Client: The target is a carboxypeptidase regulatory-like domain-containing protein from Planctomycetaceae: MKLPHCFSTSILAGCLLLLSGCGGVSDAPTLVVVKGKVTLDGQPLETGNVLFVPIDGKGRADAGPVVKGEYELKCTAGEKRVEITSQVEADKPAADGLPDYKSRIPAKYNRATTLTATVKSSAENTIDFAVTSK

The starting design is a 78-residue minibinder: MEIFDIESEDEAERIIEELKKKVINSKDHYMMVNYDDPEFSIVIDGERYIVRFSEDMREEMKKDARRMNYFLKLARSR

Predicted starting complex, target first:
């Protein structure tokens, strides 16, 4: 006579413990492409920068250049405030002989901007801006 | 977003030089400028760094935009 046996089946706990330790390796946000045109007083804005800031102030501030009236940038999806700036060399150098700069875009289109955009996560985003010098 | 509250021109210069070090290592950077309530910021790889001048400094910059432009030239220099 060999082998007493005792089968004790004690596996009653749910196996739904998911250890999600892998998220920290690649925390980069998902970015989508946004492109469009920028005009100043009805004319293509030759140079400048566009900035998309989450309307709630949380998350990335994503920017891109304006070149010959067009911009392209990558940003997170969501509702954005949009800032636009453009500085060019002034006609007259500074007293130190170095280039000076002036703004082509009024301050109402930067930190105090009322421009907004809705960036969609799963569609092409073509968003145009028309700003005025006054 | 990171805000640097600036009390002096020497402090502004030090902060700008530190930001330029981040720019050197960045993929993308962009400058945003406000002349009416003087302030500028640099967006570096999706993070905005704001150089916020003291009230006294801002009042002087409103009177003479060349004071702001000095720091912009510094930020753009190599």
């Amino acid at each position: 006579m060999k082998l007493p046996h005792c089968f004790s089946t004690s596996i009653l706990a749910g196996c739904l413990l998911l250890l999600s330790g892998c998220g920290g390796v690649s925390d980069a946000p998902t970015l989508v492409v946004v492109k469009g045109k920028v005009t100043l007083d009805g004319q293509p804005l030759e140079t400048g920068n566009v900035l998309f800031v989450p309307i709630d102030g949380k998350g990335r501030a994503d920017a891109g250049p304006v070149v010959k009236g067009e911009y392209e940038l990558k940003c997170t999806a969501g509702e954005k405030r949009v800032e636009i700036t453009s500085q060019v060399e002034a006609d007259k150098p500074a007293a130190d002989g170095l280039p000076d700069y002036k703004s082509r875009i009024p301050a109402k289109y930067n930190r105090a901007t009322t421009l907004t955009a809705t960036v969609k996560s799963s569609a092409e985003n073509t968003i145009d801006f028309a700003v005025t010098s006054k | 977003m990171e805000i640097f509250d600036i009390e002096s021109e020497d402090e502004a210069e030090r902060i700008i030089e530190e930001l330029k070090k981040k720019v050197i290592n960045s993929k993308d950077h962009y400058m945003m400028v406000n002349y009416d309530d003087p302030e500028f910021s640099i967006v570096i790889d999706g993070e905005r760094y704001i150089v916020r001048f003291s009230e006294d400094m801002r009042e002087e910059m409103k009177k003479d935009a060349r004071r702001m432009n000095y720091f912009l030239k510094l930020a753009r220099s190599r």

Where does it sit?

Consultant: Across target strands carrying N49, L51, A63 to P65 and E83, bordered by loops carrying R60, A61, D100 and R111. All structures here are computed, and every effect on binding comes from a calculation rather than a measurement.

Client: Take the binder swaps E39K+R76A. E39 forms a salt bridge with target R111, and R76 grazes target Q87 and Y101.

Consultant: The calculation strongly disfavors this mutant and cannot place it reliably. Lysine may repel target R111, but neither swap is isolated.

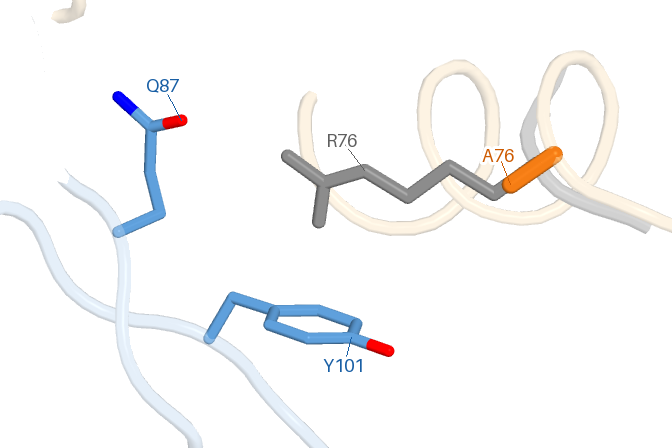
R76A overlaid on the earlier pose near target Q87 and Y101, with the old side chain gray, the new orange and target residues blue. Here and below, any dashes link polar atoms that lie close in one sampled model; some don't hold up in repeat predictions, and the text doesn't count them.

Client: What about D36Y, at a loop position without steady target contact?

Consultant: It scores below the start, and its placement is uncertain. The contacts don't explain why.

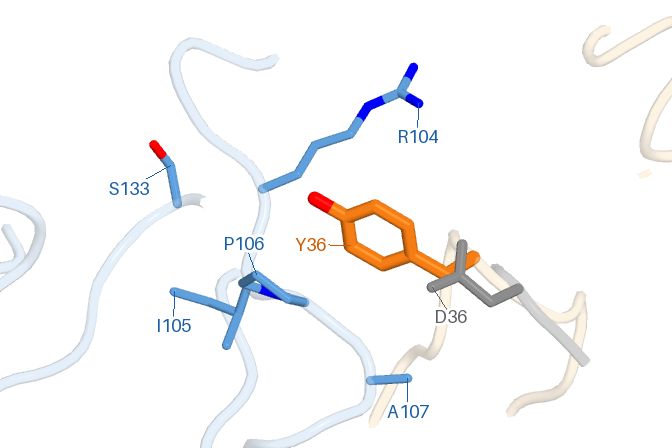
D36Y beside target R104 to A107.

Client: And V43E? This third-strand valine lightly touches target L51 and A61.

Consultant: Far below the start, with no dependable pose. A charge probably suits that nonpolar patch poorly.

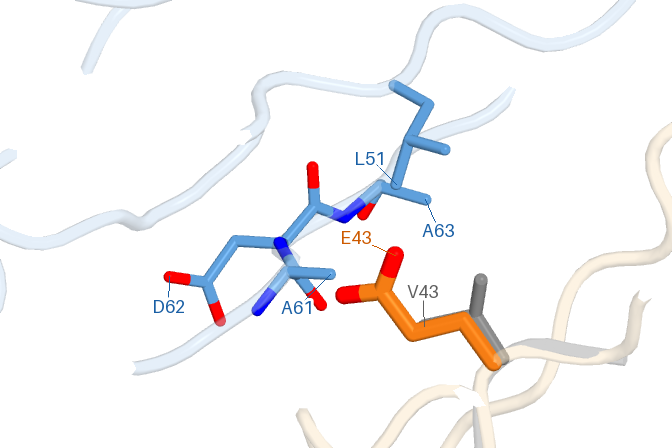
V43E overlaid on the earlier pose, near target L51 and A61 to A63.

Client: D45W+I50Q? D45 makes a backbone hydrogen bond to target R60, while I50 has no steady partner.

Consultant: Heavily disfavored, and the docking is unresolved. Either bulk in the loop or polarity in the fourth strand could be responsible.

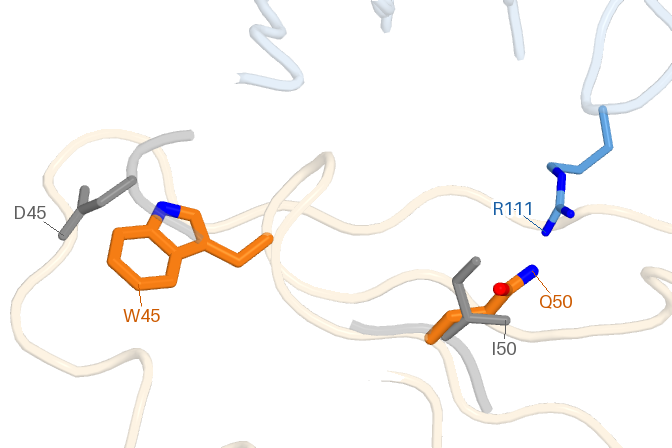
D45W+I50Q overlaid on the earlier pose, with target R111.

Client: What does D45E do at that same contact with target R60?

Consultant: It scores far above the start and becomes the incumbent, the design subsequent swaps build on. E45 only brushes R60, but the binder shifts: Y35 meets target P99, V43 meets target A63, and D36 forms a salt bridge with target R104. The gain may come from this repositioning.

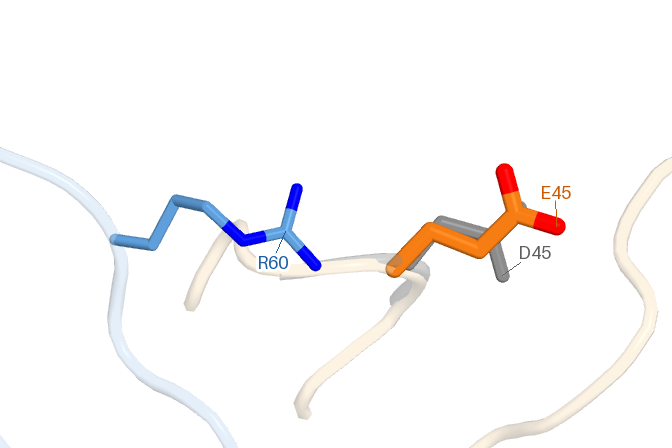
D45E beside target R60.

Client: E39Q+R48K? E39 pairs with target R111. R48 bridges to target E83 and lies against target L51 and the like-charged R111.

Consultant: This falls far below the incumbent and lacks a reliable pose. Neutralizing E39 removes a charge pair, which may matter, though the swaps aren't separated here.

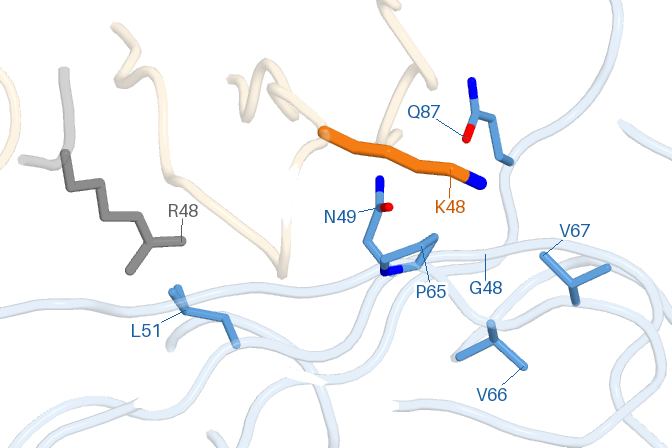
R48K overlaid on the earlier pose, with target residues including N49, L51 and P65.

Client: And R48V+A65T, changing that arginine along with a helix alanine resting on target G97 and L98?

Consultant: Strongly disfavored, with no clear placement. Valine cannot form the salt bridge to target E83, and threonine might crowd the target loop.

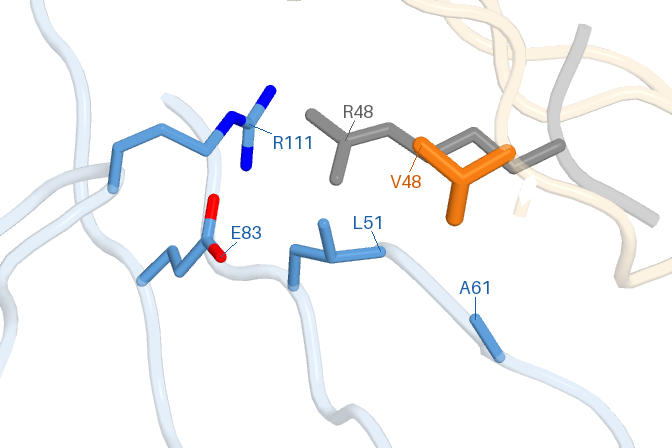
R48V with target L51, A61, E83 and R111.

Client: Y30F? The tyrosine lies across target N49, A63, G64 and P65.

Consultant: It scores far lower. Phenylalanine keeps those neighbors, but the binder moves, losing contacts including M31's backbone hydrogen bond to target N49. Only the hydroxyl is removed, so it may help position this strand.

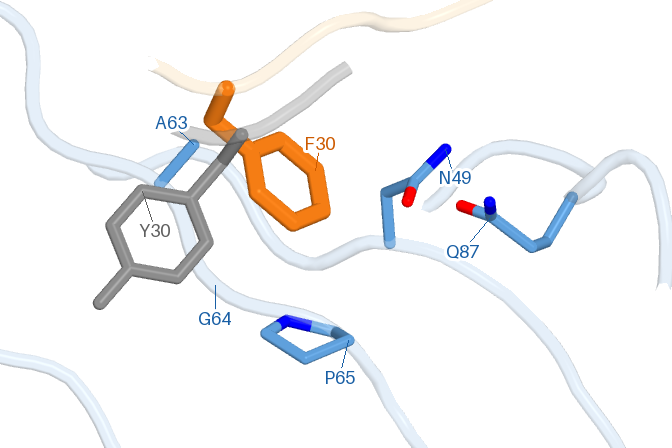
Y30F with target N49, A63 to P65 and Q87.

Client: How about Y30W+N34S? Besides that ring, it changes an asparagine lying against target N110.

Consultant: The calculation disfavors it sharply. W30 hydrogen-bonds to the target's A63 backbone and S34 to target N110, yet the pose shifts and the contacts gained with D45E disappear. The larger ring may fit poorly, though S34 could contribute.

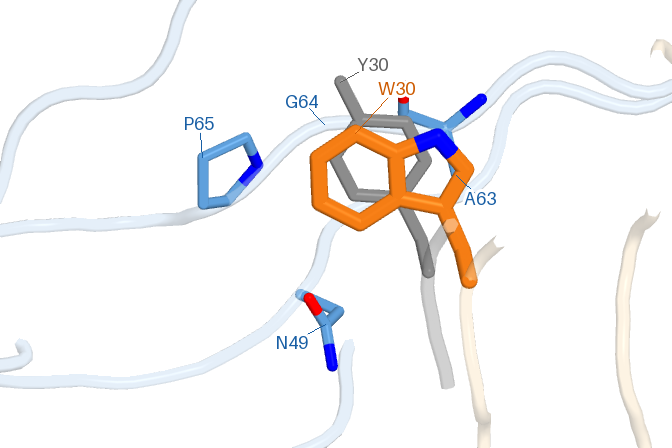
Y30W with target N49 and A63 to P65.

Client: V33Y, where valine just reaches target T85?

Consultant: Far below the incumbent. Y33 only skims target Q87, and in the shifted pose M31 loses its bond to target N49 while M32 leaves target E83 and T85. Extra bulk probably displaces the strand.

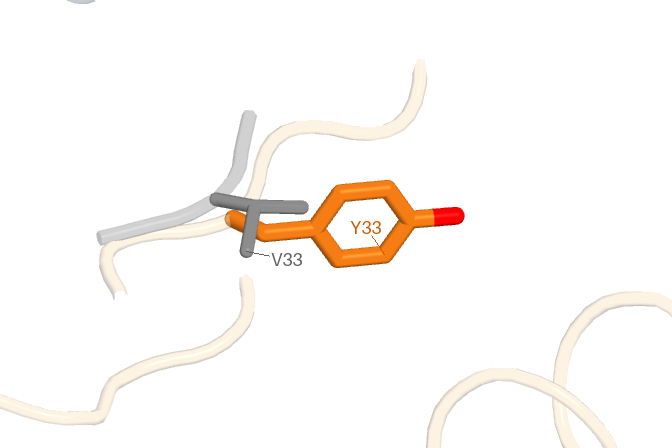
V33Y, with the old binder overlaid on the new pose and no target residue close enough to draw.

Client: G46K+I50Q? G46 bonds backbone to backbone with target A61, and I50 now leans on target R111.

Consultant: Heavily disfavored, without a settled pose. Glycine may allow a turn that lysine strains, but I50Q appears in both this and an earlier disfavored mutant, so either could be responsible.

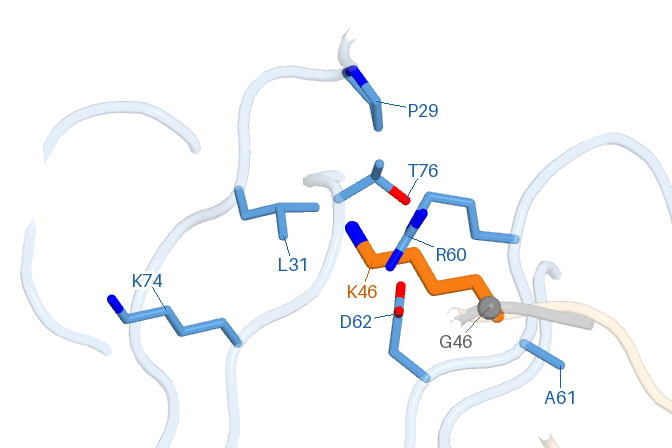
G46K overlaid on the earlier pose, with target residues including R60, A61 and D62.

Client: R66N? That helix arginine has only glancing contact with target G97.

Consultant: It scores much lower and cannot be placed with confidence. So slight a contact doesn't explain the drop.

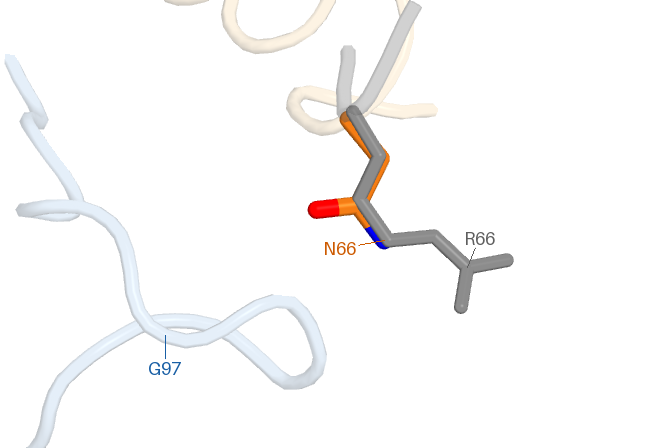
R66N near target G97.

Client: E18F+M31L? E18 has no steady target contact, and M31's backbone bonds to target N49.

Consultant: The calculation strongly favors it, so the incumbent now carries both swaps plus D45E. F18 makes no steady contact either, and L31 keeps the backbone bond. The binder shifts, letting N34 hydrogen-bond to target N110 and the I105 backbone, and Y35 to target Q87, while Y35 leaves target P99 and D36 loses its bridge to target R104. The new bonds may explain the gain, but neither swap can be credited alone.

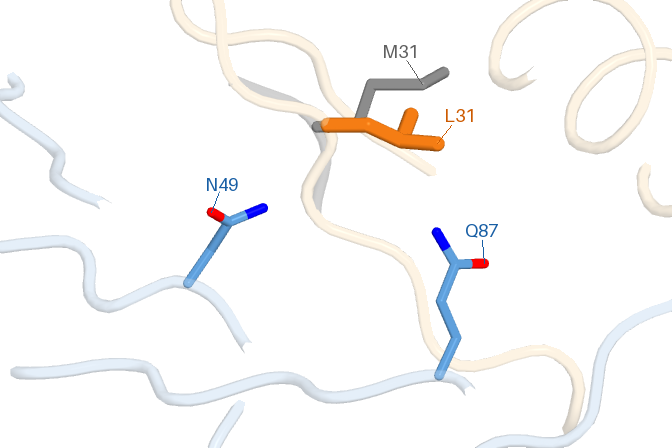
M31L with target N49 and Q87.

Client: E9L, at a first-helix position with no steady target partner?

Consultant: Far below the new incumbent. L9 stays off the interface, yet N34 loses its hydrogen bonds as other contacts rearrange. Any cause seems indirect.

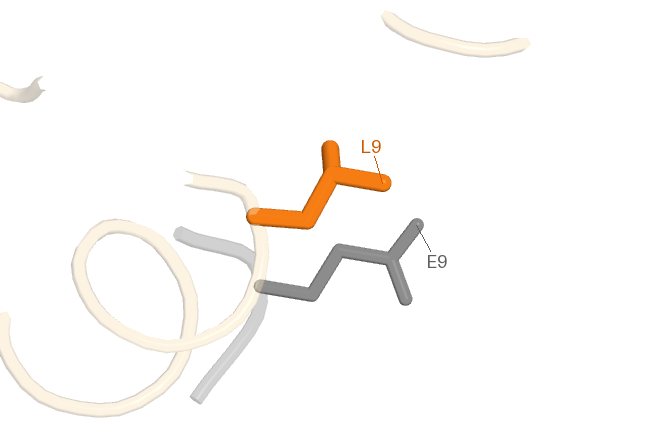
E9L, with no target residue close enough to draw.

Client: N69E? The asparagine now hydrogen-bonds to target Q87 and rests against target Y101.

Consultant: Disfavored by a wide margin. E69 keeps the Y101 contact but loses the bond, and binder D37 loses a salt bridge to target R111. A neutral amide, which can donate as well as accept hydrogen bonds, probably fits better.

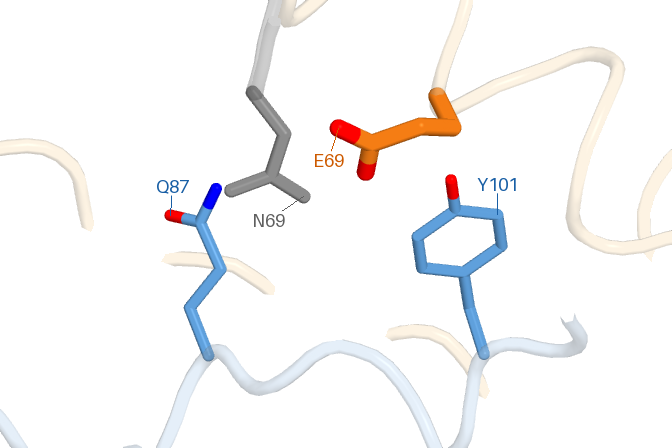
N69E near target Q87 and Y101, with the old binder overlaid on the new pose.

Client: V43L+R48H? V43 sits against target L51 and A63, while R48 contacts target L51 and bridges to E83.

Consultant: The pair scores far lower. L43 reaches target A61 and D62 as well, but H48 loses the bridge and hardly meets L51. The pose shifts, breaking L31's bond to target N49. Lost charge pairing and crowding are both plausible causes.

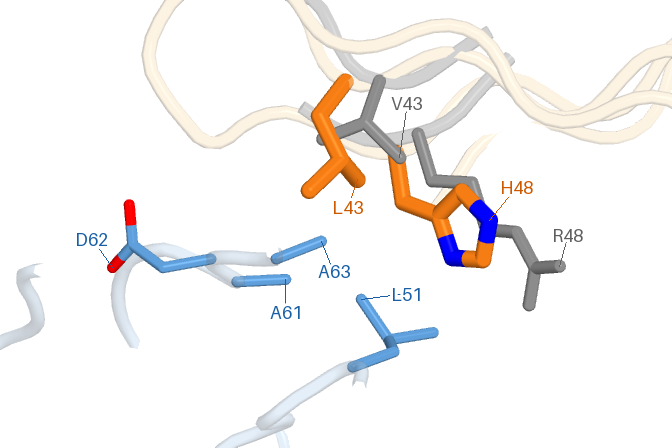
V43L+R48H near target L51 and A61 to A63, with the old binder overlaid on the new pose.

Client: Y30F+V33Q? Y30 still covers target N49 and A63 to P65, and V33 grazes target T85, Q87 and S103.

Consultant: Strongly disfavored. Q33 settles against Q87, but F30 loses N49, and binder R67 leaves target L98. Y30F alone was costly earlier, making it a likely contributor.

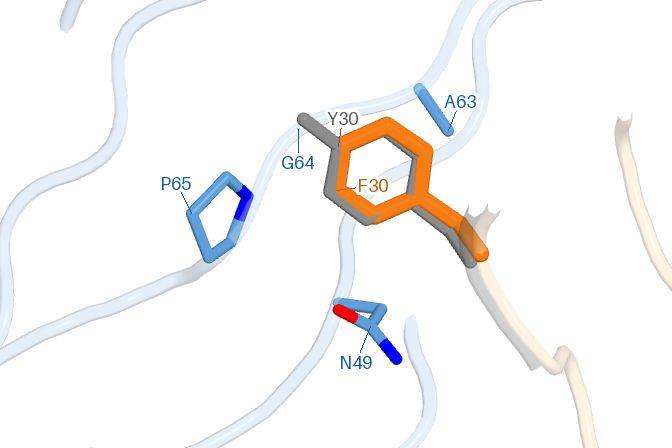
Y30F with target N49, A63, G64 and P65.

Client: E45D+R48K? E45 brushes target R60, and R48 still meets target L51 and E83.

Consultant: It scores about level, and the incumbent stays. D45 still brushes R60, while K48 keeps both the packing and the salt bridge. Lysine seems an adequate substitute, casting suspicion on E39Q in the earlier pair. The advantage of E45 may depend on context, unless these swaps offset each other.

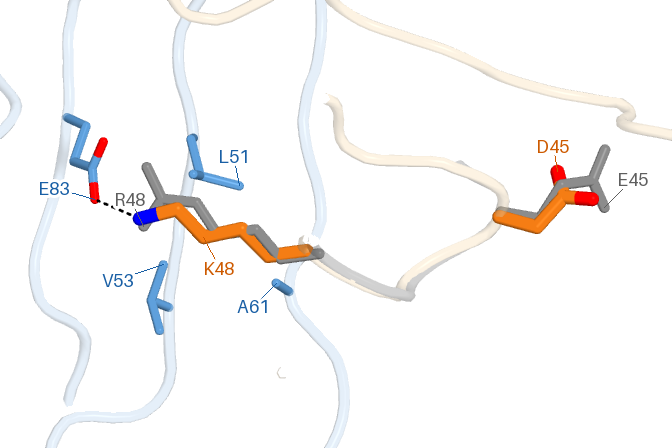
E45D+R48K with target L51, V53, A61 and E83.

Client: D37S? This loop aspartate lies against target R111 and forms a salt bridge with it.

Consultant: The calculation is essentially indifferent, so the swap isn't kept. S37 scarcely reaches R111, suggesting the bridge adds little, perhaps because water competes for those charges.

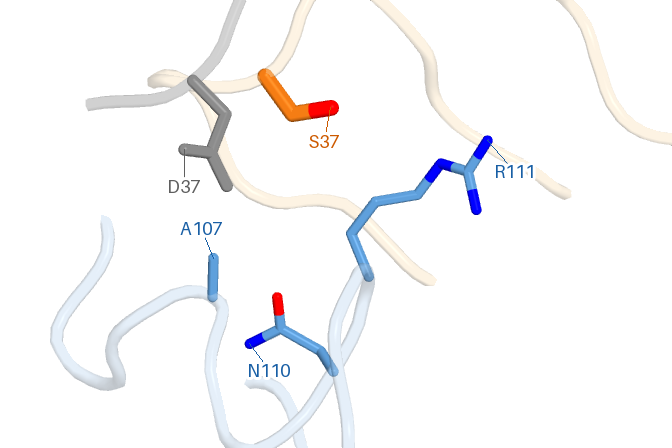
D37S with target A107, N110 and R111.

Client: Which design comes out best overall?

Consultant: E18F+M31L+D45E, which scores far above the start and has a confidently predicted interface: MEIFDIESEDEAERIIEFLKKKVINSKDHYLMVNYDDPEFSIVIEGERYIVRFSEDMREEMKKDARRMNYFLKLARSR

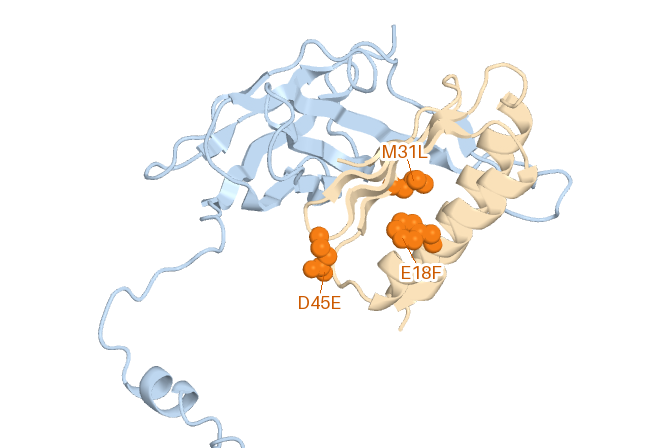
The final complex, with the target pale blue, the binder pale orange and the side chains of E18F+M31L+D45E as orange spheres.

Client: So what does this target want from a binder?

Consultant: The predictions favor a sheet held by backbone hydrogen bonds from L31 to target N49 and G46 to target A61. They favor tyrosine at 30 over target A63 to P65, a compact nonpolar residue at 43 beside target L51, and a long positive side chain at 48 reaching target E83. Binder M32, never swapped, covers target N49, L51, E83 and T85.

Around that core, the best model uses neutral hydrogen-bonding groups: N34 toward target I105 and N110, and Y35 and N69 toward target Q87. On the helix, R66 bridges to target D96, while R67 and Y70 rest on target L98. Near target R111, the acid at binder position 37 looks dispensable, whereas paired swaps suggest keeping E39.

The predictions argue against phenylalanine at 30, a bulky ring at 33, and negative charge at 43 or 69. Less certainly, they discourage tryptophan at 30, replacing G46 and removing the charge at 48. E9L, D36Y and R66N are disfavored too, so having little target contact does not make a position safe to change.